# Tuning a minibinder against PyrR, one side chain at a time

The target is the bifunctional protein PyrR, a bacterial regulator of pyrimidine biosynthesis. The site is mostly loop, with exposed hydrophobic side chains and backbone groups, next to the charged end of a helix.

Target sequence: MGAAGNTGSSGDSRELMSAADVGRTISRIAHQIIEKTALDGPDGPRVVLLGIPTRGVTLADRLARNIGEYSGVEVGHGALDITLYRDDLMQKPPRPLEATSIPAGGIDDALVILVDDVLYSGRSVRSALDALRDVGRPRVVQLAVLVDRGHRELPLRADYVGKNVPTSRSESVHVLLAEHDGADGVVISR

Starting minibinder: MKYYKIVEKLLNELIEKVKKNPRLSRVAFRLLIYSMQFKDASNKEFREFLKYLINTLKLYPNKGVEEFIKKIEKIEEEVKKEE

Co-folded model of the target and the binder:
């Protein structure tokens, strides 16, 4: 029971979070969001979750669902495409393209929570902030990530962190979500 | 890619039509720059870019954008026929 979570691939790949760990962590972040924003209070802010494609969108969808279940307040959620705002746009091959989708009501005067799977250099978060400027003018922007792996290159941090994982730069952190990968989990490889 | 230059021209025309809307003109300009990655794209890749272009611009209700999208939809259909 205790150590049973590491039955995946062999070699230099290890499990950091089991499927159960991912589920519990997402639930905890949803509770933290409700508590810190007071979104279910009488003058609670309008909260909108925007996921950074691809896995950030799935995480935002799951968080919005949990927040609705736990608080009784429905929060908007969508996707924020950062492709046009990457500083390496012309240097990398295109990935599957997912356009920005914003829930009804927009993001003006909203409390926007950006959602991503892994926080590393912070450059994707910087790109997301640039993208938001062209979408609307939120009152507040917060950041939620499932994993913070360190090695920041910019002076920013997340407001909600699932798991802080010390890594070397040579390691890769992979978030697996059932919708894309057939199972939930977080693995690290060399 | 056979249709790249006409899409480039249409994007430049859109940028001029929407120049008084700073957010939309910045987005249109970024799309113009991004389109350069598709100069030599396959028909399949170019169609994916055209769909992305349409879906991104739909975020911005504007008569010029609506006219532009109609033209891009026709081009997407022509590229599909040549697959």
């Amino acid at each position: 029971m205790g150590a049973a979570g590491n039955t995946g691939s062999s070699g230099d790949s290890r499990e950091l979070m089991s499927a159960a760990d991912v589920g519990r962590t997402i639930s905890r972040i949803a509770h933290q969001i409700i508590e810190k924003t007071a979104l279910d209070g009488p003058d609670g802010p309008r909260v909108v979750l925007l996921g950074i494609p691809t896995r950030g969108v799935t995480l935002a969808d799951r968080l919005a669902r949990n927040i609705g279940e736990y608080s009784g307040v429905e929060v908007g959620h969508g996707a924020l495409d950062i492709t046009l705002y990457r500083d390496d746009l012309m240097q990398k091959p295109p990935r599957p393209l997912e356009a920005t989708s914003i829930p009804a009501g927009g993001i003006d005067d909203a409390l926007v929570i950006l959602v991503d799977d892994v926080l590393y250099s912070g450059r994707s978060v910087r790109s997301a902030l640039d993208a938001l400027r062209d979408v609307g003018r939120p009152r507040v922007v917060q950041l939620a990530v499932l994993v913070d792996r360190g090695h920041r290159e910019l002076p920013l941090r997340a407001d909600y962190v699932g798991k802080n994982v010390p890594t070397s730069r040579s390691e890769s952190v992979h978030v697996l979500l059932a919708e894309h990968d057939g199972a939930d989990g977080v693995v690290i490889s060399r | 890619m056979k249709y790249y230059k006409i899409v480039e021209k249409l994007l430049n025309e859109l940028i001029e039509k929407v120049k008084k809307n700073p957010r939309l003109s910045r987005v249109a300009f970024r799309l113009l720059i991004y389109s350069m990655q598709f100069k030599d794209a396959s028909n399949k890749e170019f169609r994916e870019f055209l769909k992305y272009l349409i879906n991104t611009l739909k975020l911005y209700p504007n008569k010029g954008v609506e006219e532009f999208i109609k033209k891009i939809e026709k081009i997407e259909e022509e590229v599909k026929k040549e697959e």

The binder's second helix supplies most of the starting interface. Its Arg23, Arg26 and Val27 gather around target Asp134, while its Arg30, Leu31 and Tyr34 meet target Leu84. From the binder's third helix, Tyr52 hydrogen bonds to target Asp81.

All structures and binding effects here are model predictions, so experiments might show something different. Each candidate is built on the best design so far, called the template, and compared with it. Substitutions always refer to the binder.

## Candidate 1: R26K, E48A and Y52L

Binding by the R26K, E48A and Y52L variant is predicted to trail the template's by a wide margin. In the template, Arg26 forms a salt bridge with target Asp134, Glu48 grazes target Leu97, and Tyr52 lies against target Asp81, Leu84, Leu97 and Ala99. Lysine keeps the charge, but leucine cannot replace the tyrosine's hydrogen bond. That is only a possible cause, since the variant has no reliable bound structure.

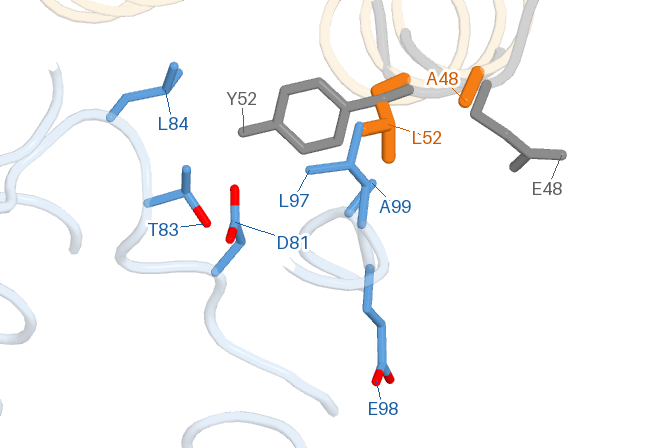
Y52L and E48A are laid onto the template's pose, with old side chains gray, new ones orange, and target residues including Asp81, Leu84 and Leu97 blue. Each close-up shows one of several predicted models, with close polar atoms joined by dashes; only those that persist from model to model count as bonds in the text.

## Candidate 2: R30S and Y60W

Should the binder carry R30S and Y60W, its predicted affinity falls sharply. Binder Ser30 keeps the hydrogen bond to the backbone of target Leu84 but loses contact with neighboring Tyr85. Binder Trp60 makes no lasting contact, whereas tyrosine bonds to the backbone of target Asp134. The salt bridge from binder Arg26 to that aspartate also disappears, and a new one from binder Arg23 apparently cannot compensate.

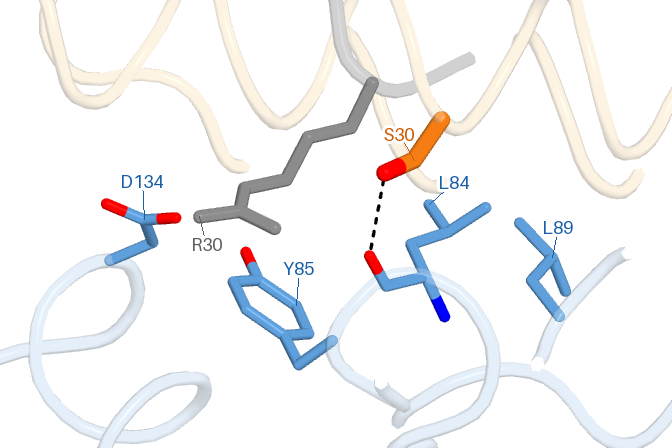
R30S is shown with target Leu84, Tyr85, Leu89 and Asp134.

## Candidate 3: Q37Y and Y52Q

Now, when it comes to Q37Y with Y52Q, modelled binding gets much worse. Binder Tyr37 engages the target loop well, bonding to the backbone of Leu89, Met90 and Lys92. Binder Gln52, however, touches only target Leu97, giving up the Asp81 hydrogen bond and most of the ring's packing. That loss plausibly outweighs any gain at the loop.

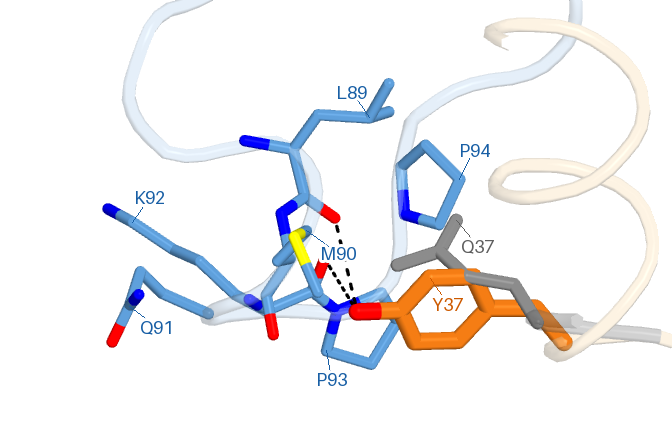
Q37Y is shown beside the target loop from Leu89 to Pro94.

## Candidate 4: V27H and N55R

Against the template, V27H with N55R likely loses heavily on predicted binding. The template's Val27 rests on target Asp134, and its Asn55 only brushes target Ala99. Both replacements are larger and might crowd the interface, but the variant's placement is too uncertain to tell.

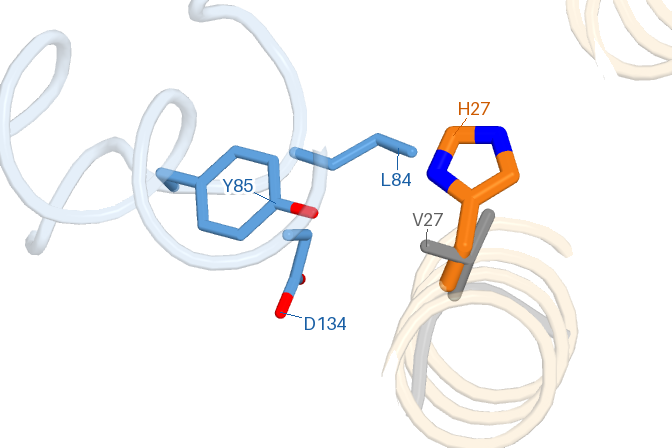
V27H is shown with target Leu84, Tyr85 and Asp134.

## Candidate 5: F38W, Y52H and Y60F

Computed binding by the F38W, Y52H and Y60F variant falls far short of the template's, and no dependable pose emerges. Binder Phe60 lacks the hydroxyl that presumably bonds to the backbone of target Asp134, and binder His52 has less reach toward target Asp81. Tryptophan also adds bulk where binder Phe38 meets target Pro94. Any of these could contribute.

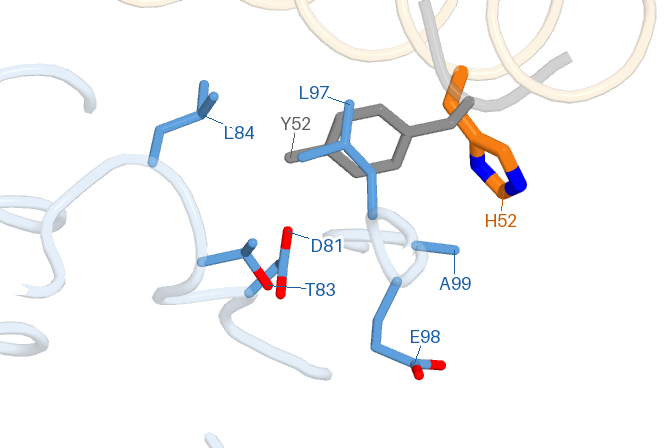
Y52H is shown with target Asp81, Leu84, Leu97 and Ala99.

## Candidate 6: Y34F and Q37F

Should the binder carry Y34F and Q37F, its affinity is expected to fall. Binder Phe34 keeps the tyrosine's contacts with target Thr83, Leu84, Leu89 and Leu97, and adds Pro93. Binder Phe37 trades glutamine's hydrogen bonds to the backbone of target Leu89 and Lys92 for packing along that loop.

Elsewhere, binder Phe38 and Glu48 engage target Leu97, but binder Arg23 loses its hold on target Arg133 and Asp134. The new contacts seem not to repay the lost ones.

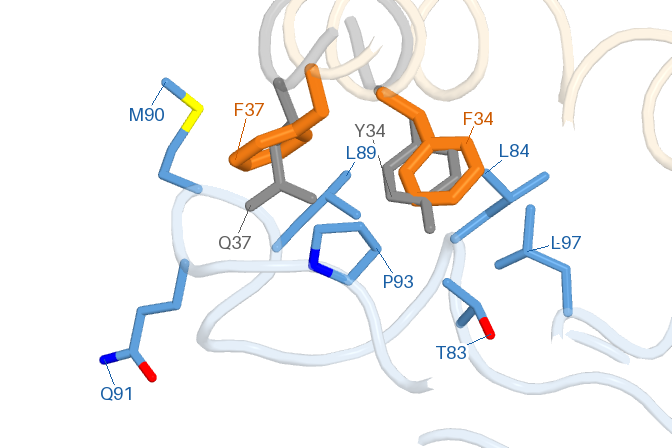
Y34F and Q37F are shown with target Leu84, Leu89, Met90, Pro93 and Leu97.

## Candidate 7: R23Y and R30W

With R23Y and R30W, predicted binding gets far worse. The template's Arg23 and Arg30 hydrogen bond to the target backbone at Arg133 and Leu84, respectively. Rigid aromatic rings may fit poorly where those flexible chains lie, and they remove positive charge near target Asp134. There is no trustworthy complex to confirm this.

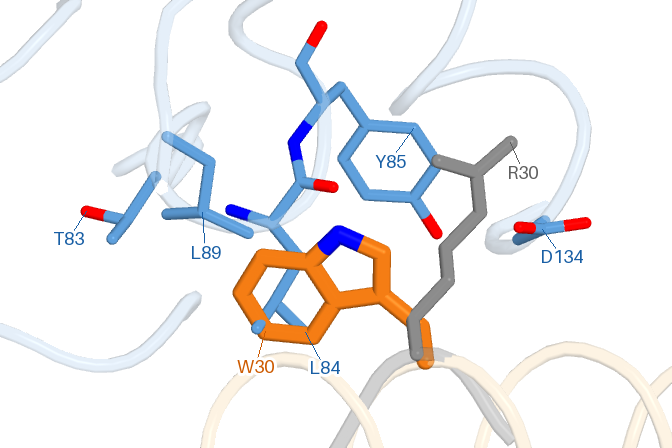
R30W is laid onto the template's pose near target Leu84, Tyr85 and Asp134.

## Candidate 8: R26E, F38I and Y52H

Against the template, the combination of R26E, F38I and Y52H is predicted to lose badly, with its bound position unresolved. Glutamate at binder position 26 would face target Asp134 with a like charge, although target Arg133 is also close. The other substitutions shrink the side chains that meet target Pro94 and Asp81, so charge reversal need not be the whole explanation.

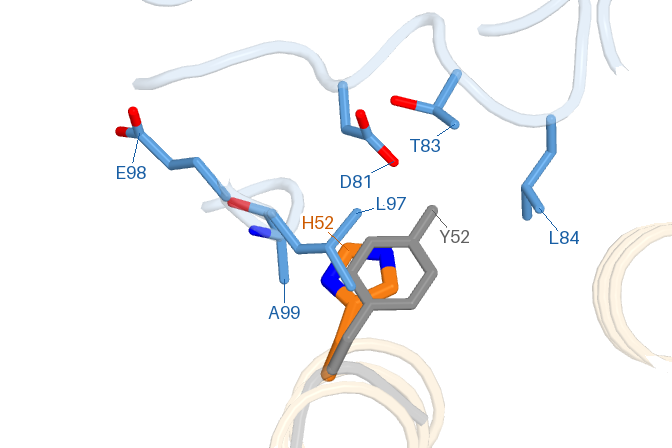
Y52H is overlaid on the template's pose beside target Asp81, Leu84 and Leu97.

## Candidate 9: R30K and F38H

Binding by the R30K and F38H variant is computed to lag far behind the template's. Lysine retains the charge and a long aliphatic stem beside target Leu84 and Tyr85, while histidine puts a more polar ring where binder Phe38 meets target Pro94. Without a credible pose, contacts cannot say which change matters.

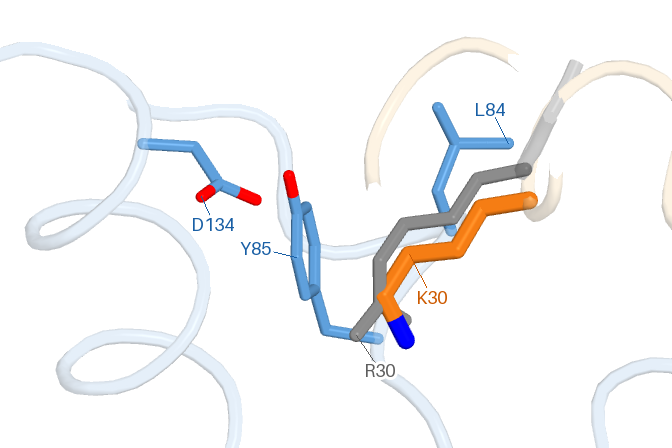
R30K is shown with target Leu84, Tyr85 and Asp134.

## Candidate 10: L31W and F49Y

Should the binder carry L31W and F49Y, its modelled affinity drops steeply. The template's Leu31 sits against target Leu84, and its Phe49 hardly reaches target Leu97. Tryptophan may be too large for the space, and the added hydroxyl could disturb the binder's own packing. Both are guesses, as the variant finds no convincing placement.

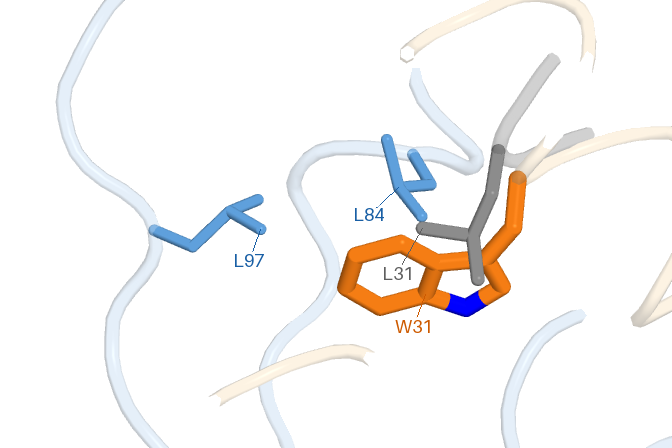
L31W is shown with target Leu84 and Leu97.

## Candidate 11: R30P and Y52H

When it comes to R30P with Y52H, predicted binding gets much worse and the bound geometry is uncertain. Proline lacks the backbone NH needed within a helix, so it may distort the binder's main contact helix opposite target Leu84. Histidine again replaces the tyrosine that reaches target Asp81.

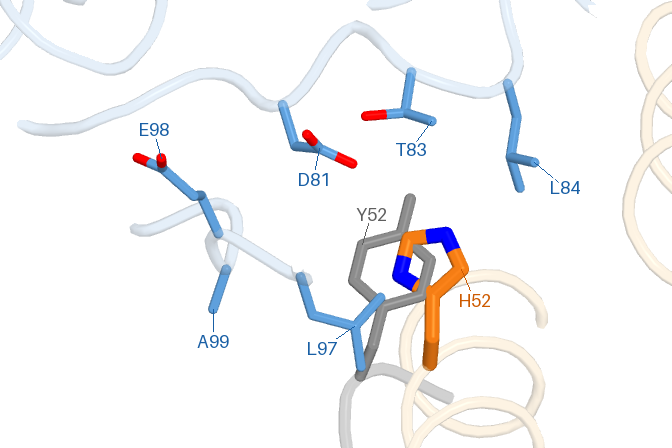
Y52H is shown among target Asp81, Thr83, Leu84 and Leu97 to Ala99.

## Candidate 12: I33L, Y34F and Q37V

Against the template, the combination of I33L, Y34F and Q37V likely wins on predicted binding. Binder Leu33 stays peripheral, skimming target Leu89 and Met90. Binder Phe34 keeps the tyrosine's packing and adds target Pro93, which binder Phe38 now touches too. Binder Val37 gives up the glutamine's hydrogen bonds and rests on target Met90 and Gln91.

Candidate 6 also contains Y34F, so the difference lies at binder position 33, 37 or both. A compact hydrophobic residue at 37 may suit this largely nonpolar loop better than phenylalanine. All three substitutions enter the template.

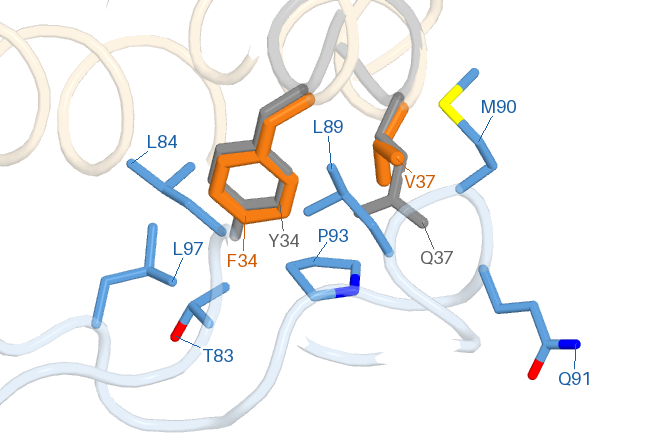
Y34F and Q37V are shown with target Leu84, Leu89, Met90, Gln91 and Pro93.

## Candidate 13: K2P, R30K and E76I

Binding by the K2P, R30K and E76I variant is predicted to fall well below the new template's, a large loss that leaves no clear pose. Neither binder Lys2, in a loop, nor binder Glu76, in the fourth helix, has a steady target contact. Only position 30 faces the target, at Leu84 and Tyr85, but the distant changes could affect the binder's fold.

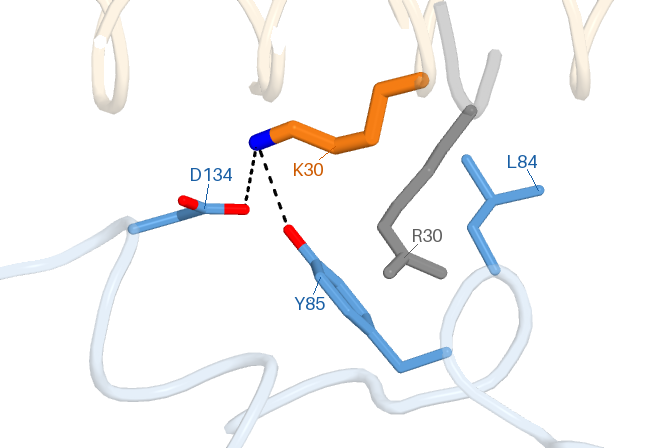
R30K is shown beside target Leu84, Tyr85 and Asp134.

## Candidate 14: R30K and V37K

Should the binder carry R30K and V37K, its computed affinity falls a long way. Binder Lys30 still lies against target Leu84 and Tyr85, without the backbone hydrogen bond. Binder Lys37 bonds to the backbone of target Met90 and Gln91, but binder Met36 and Phe38 lose contact with target Met90 and Pro93, respectively. Nonpolar packing may be worth more along this loop than added hydrogen bonds.

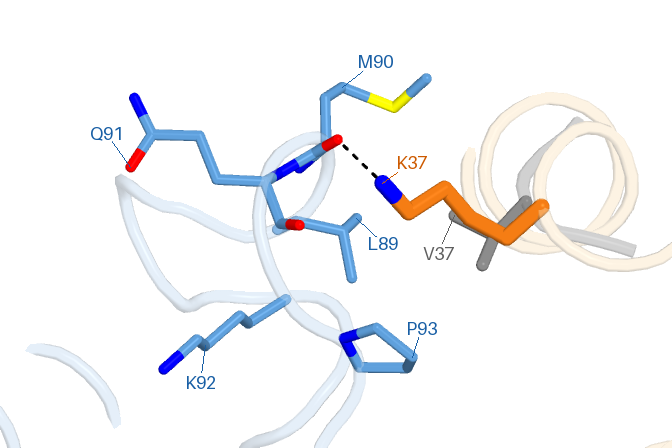
V37K is shown beside the target loop from Leu89 to Pro93.

## Candidate 15: R26Q, M36I and Y52S

Now, with R26Q, M36I and Y52S, expected binding gets far worse. No reliable complex results, so chemistry is the only guide. Glutamine cannot form a salt bridge with target Asp134, isoleucine changes the shape presented to target Met90, and serine is probably too small to span target Asp81 and Leu97.

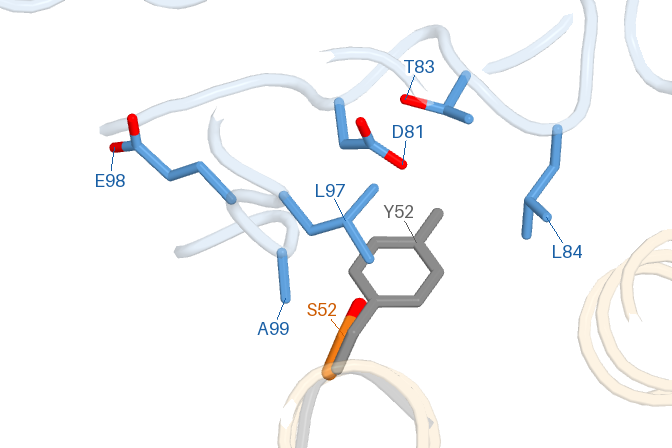
Y52S is laid onto the template's pose with target Asp81, Leu84 and Leu97 to Ala99.

## Candidate 16: R26Y and F34L

Against the template, R26Y with F34L is modelled to lose by a large margin. Tyrosine removes the charge paired with target Asp134, and leucine offers less surface to the patch around target Leu84, Leu89, Pro93 and Leu97. Either could explain the loss, though the variant cannot be placed with confidence.

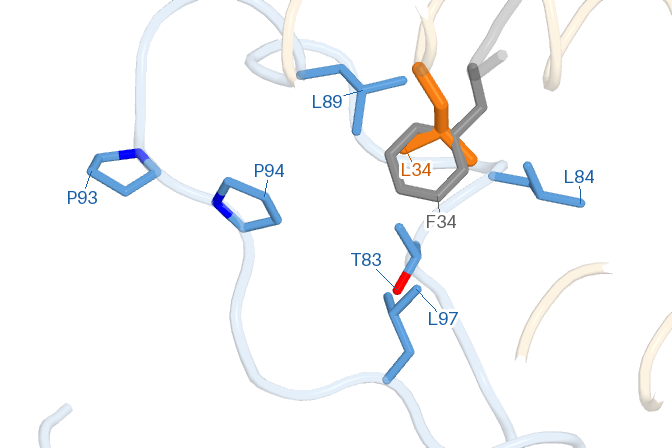
F34L is shown with target Leu84, Leu89, Pro93 and Leu97.

## Candidate 17: E13N and R30K

Binding by the E13N and R30K variant is predicted to surpass the template's, and both substitutions are kept. Binder position 13, in the first helix, has no lasting target contact before or after. Binder Lys30 retains the packing against target Leu84 and Tyr85 but drops the hydrogen bond. Binder Arg26 and Val37 also shed some packing.

The contacts do not explain this gain. R30K appears in candidates 9, 13 and 14 as well, so its outcome depends on the accompanying substitutions, and neither change here can take sole credit.

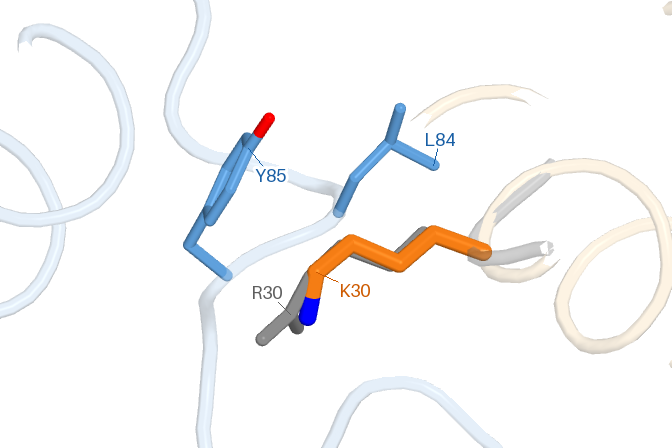
R30K is shown with target Leu84 and Tyr85.

## The resulting design and what PyrR favors

Candidate 17 is the best design overall, carrying E13N, R30K, I33L, Y34F and Q37V. Its predicted binding is far better than the starting design's, and its interface is modelled with confidence.

Final sequence: MKYYKIVEKLLNNLIEKVKKNPRLSRVAFKLLLFSMVFKDASNKEFREFLKYLINTLKLYPNKGVEEFIKKIEKIEEEVKKEE

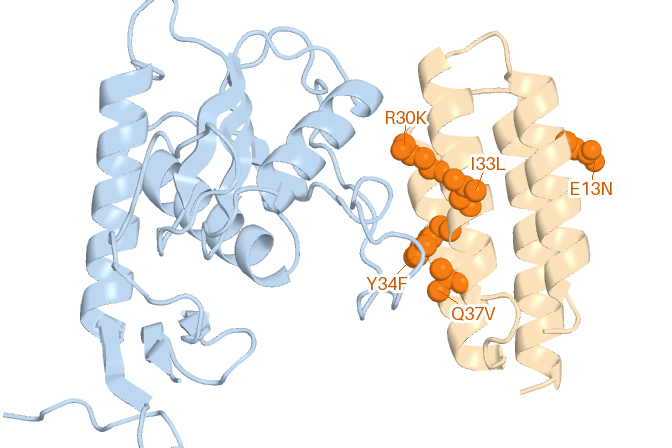
The whole final complex shows the target in pale blue and the binder in pale orange, with side chains that differ from the start as orange spheres.

The predictions favor a hydrophobic center. Binder Phe34 covers target Leu84, Leu89, Pro93 and Leu97, flanked by the binder's Leu31, Met36, compact Val37 and Phe38. At binder position 30, a long, positively charged side chain reaches target Leu84 and Tyr85, and its hydrogen bond appears dispensable.

Around that center, they favor keeping the polar anchors. Binder Arg23 and Tyr60 bond to the backbone of target Arg133 and Asp134, respectively, and binder Arg26 pairs with the aspartate's charge. Binder Tyr52 combines ring packing with a hydrogen bond to target Asp81. Binder Glu45 also forms a salt bridge with target Arg95, though no candidate tests it.

The predictions disfavor every candidate that replaces binder Arg26, Phe38, Tyr52 or Tyr60. The same goes for those with bulkier residues at binder positions 27 or 31, with serine, tryptophan or proline at 30, or with an aromatic residue or lysine at 37. Because these substitutions always come in combination, treat each as a change to be wary of, with its individual cost unknown.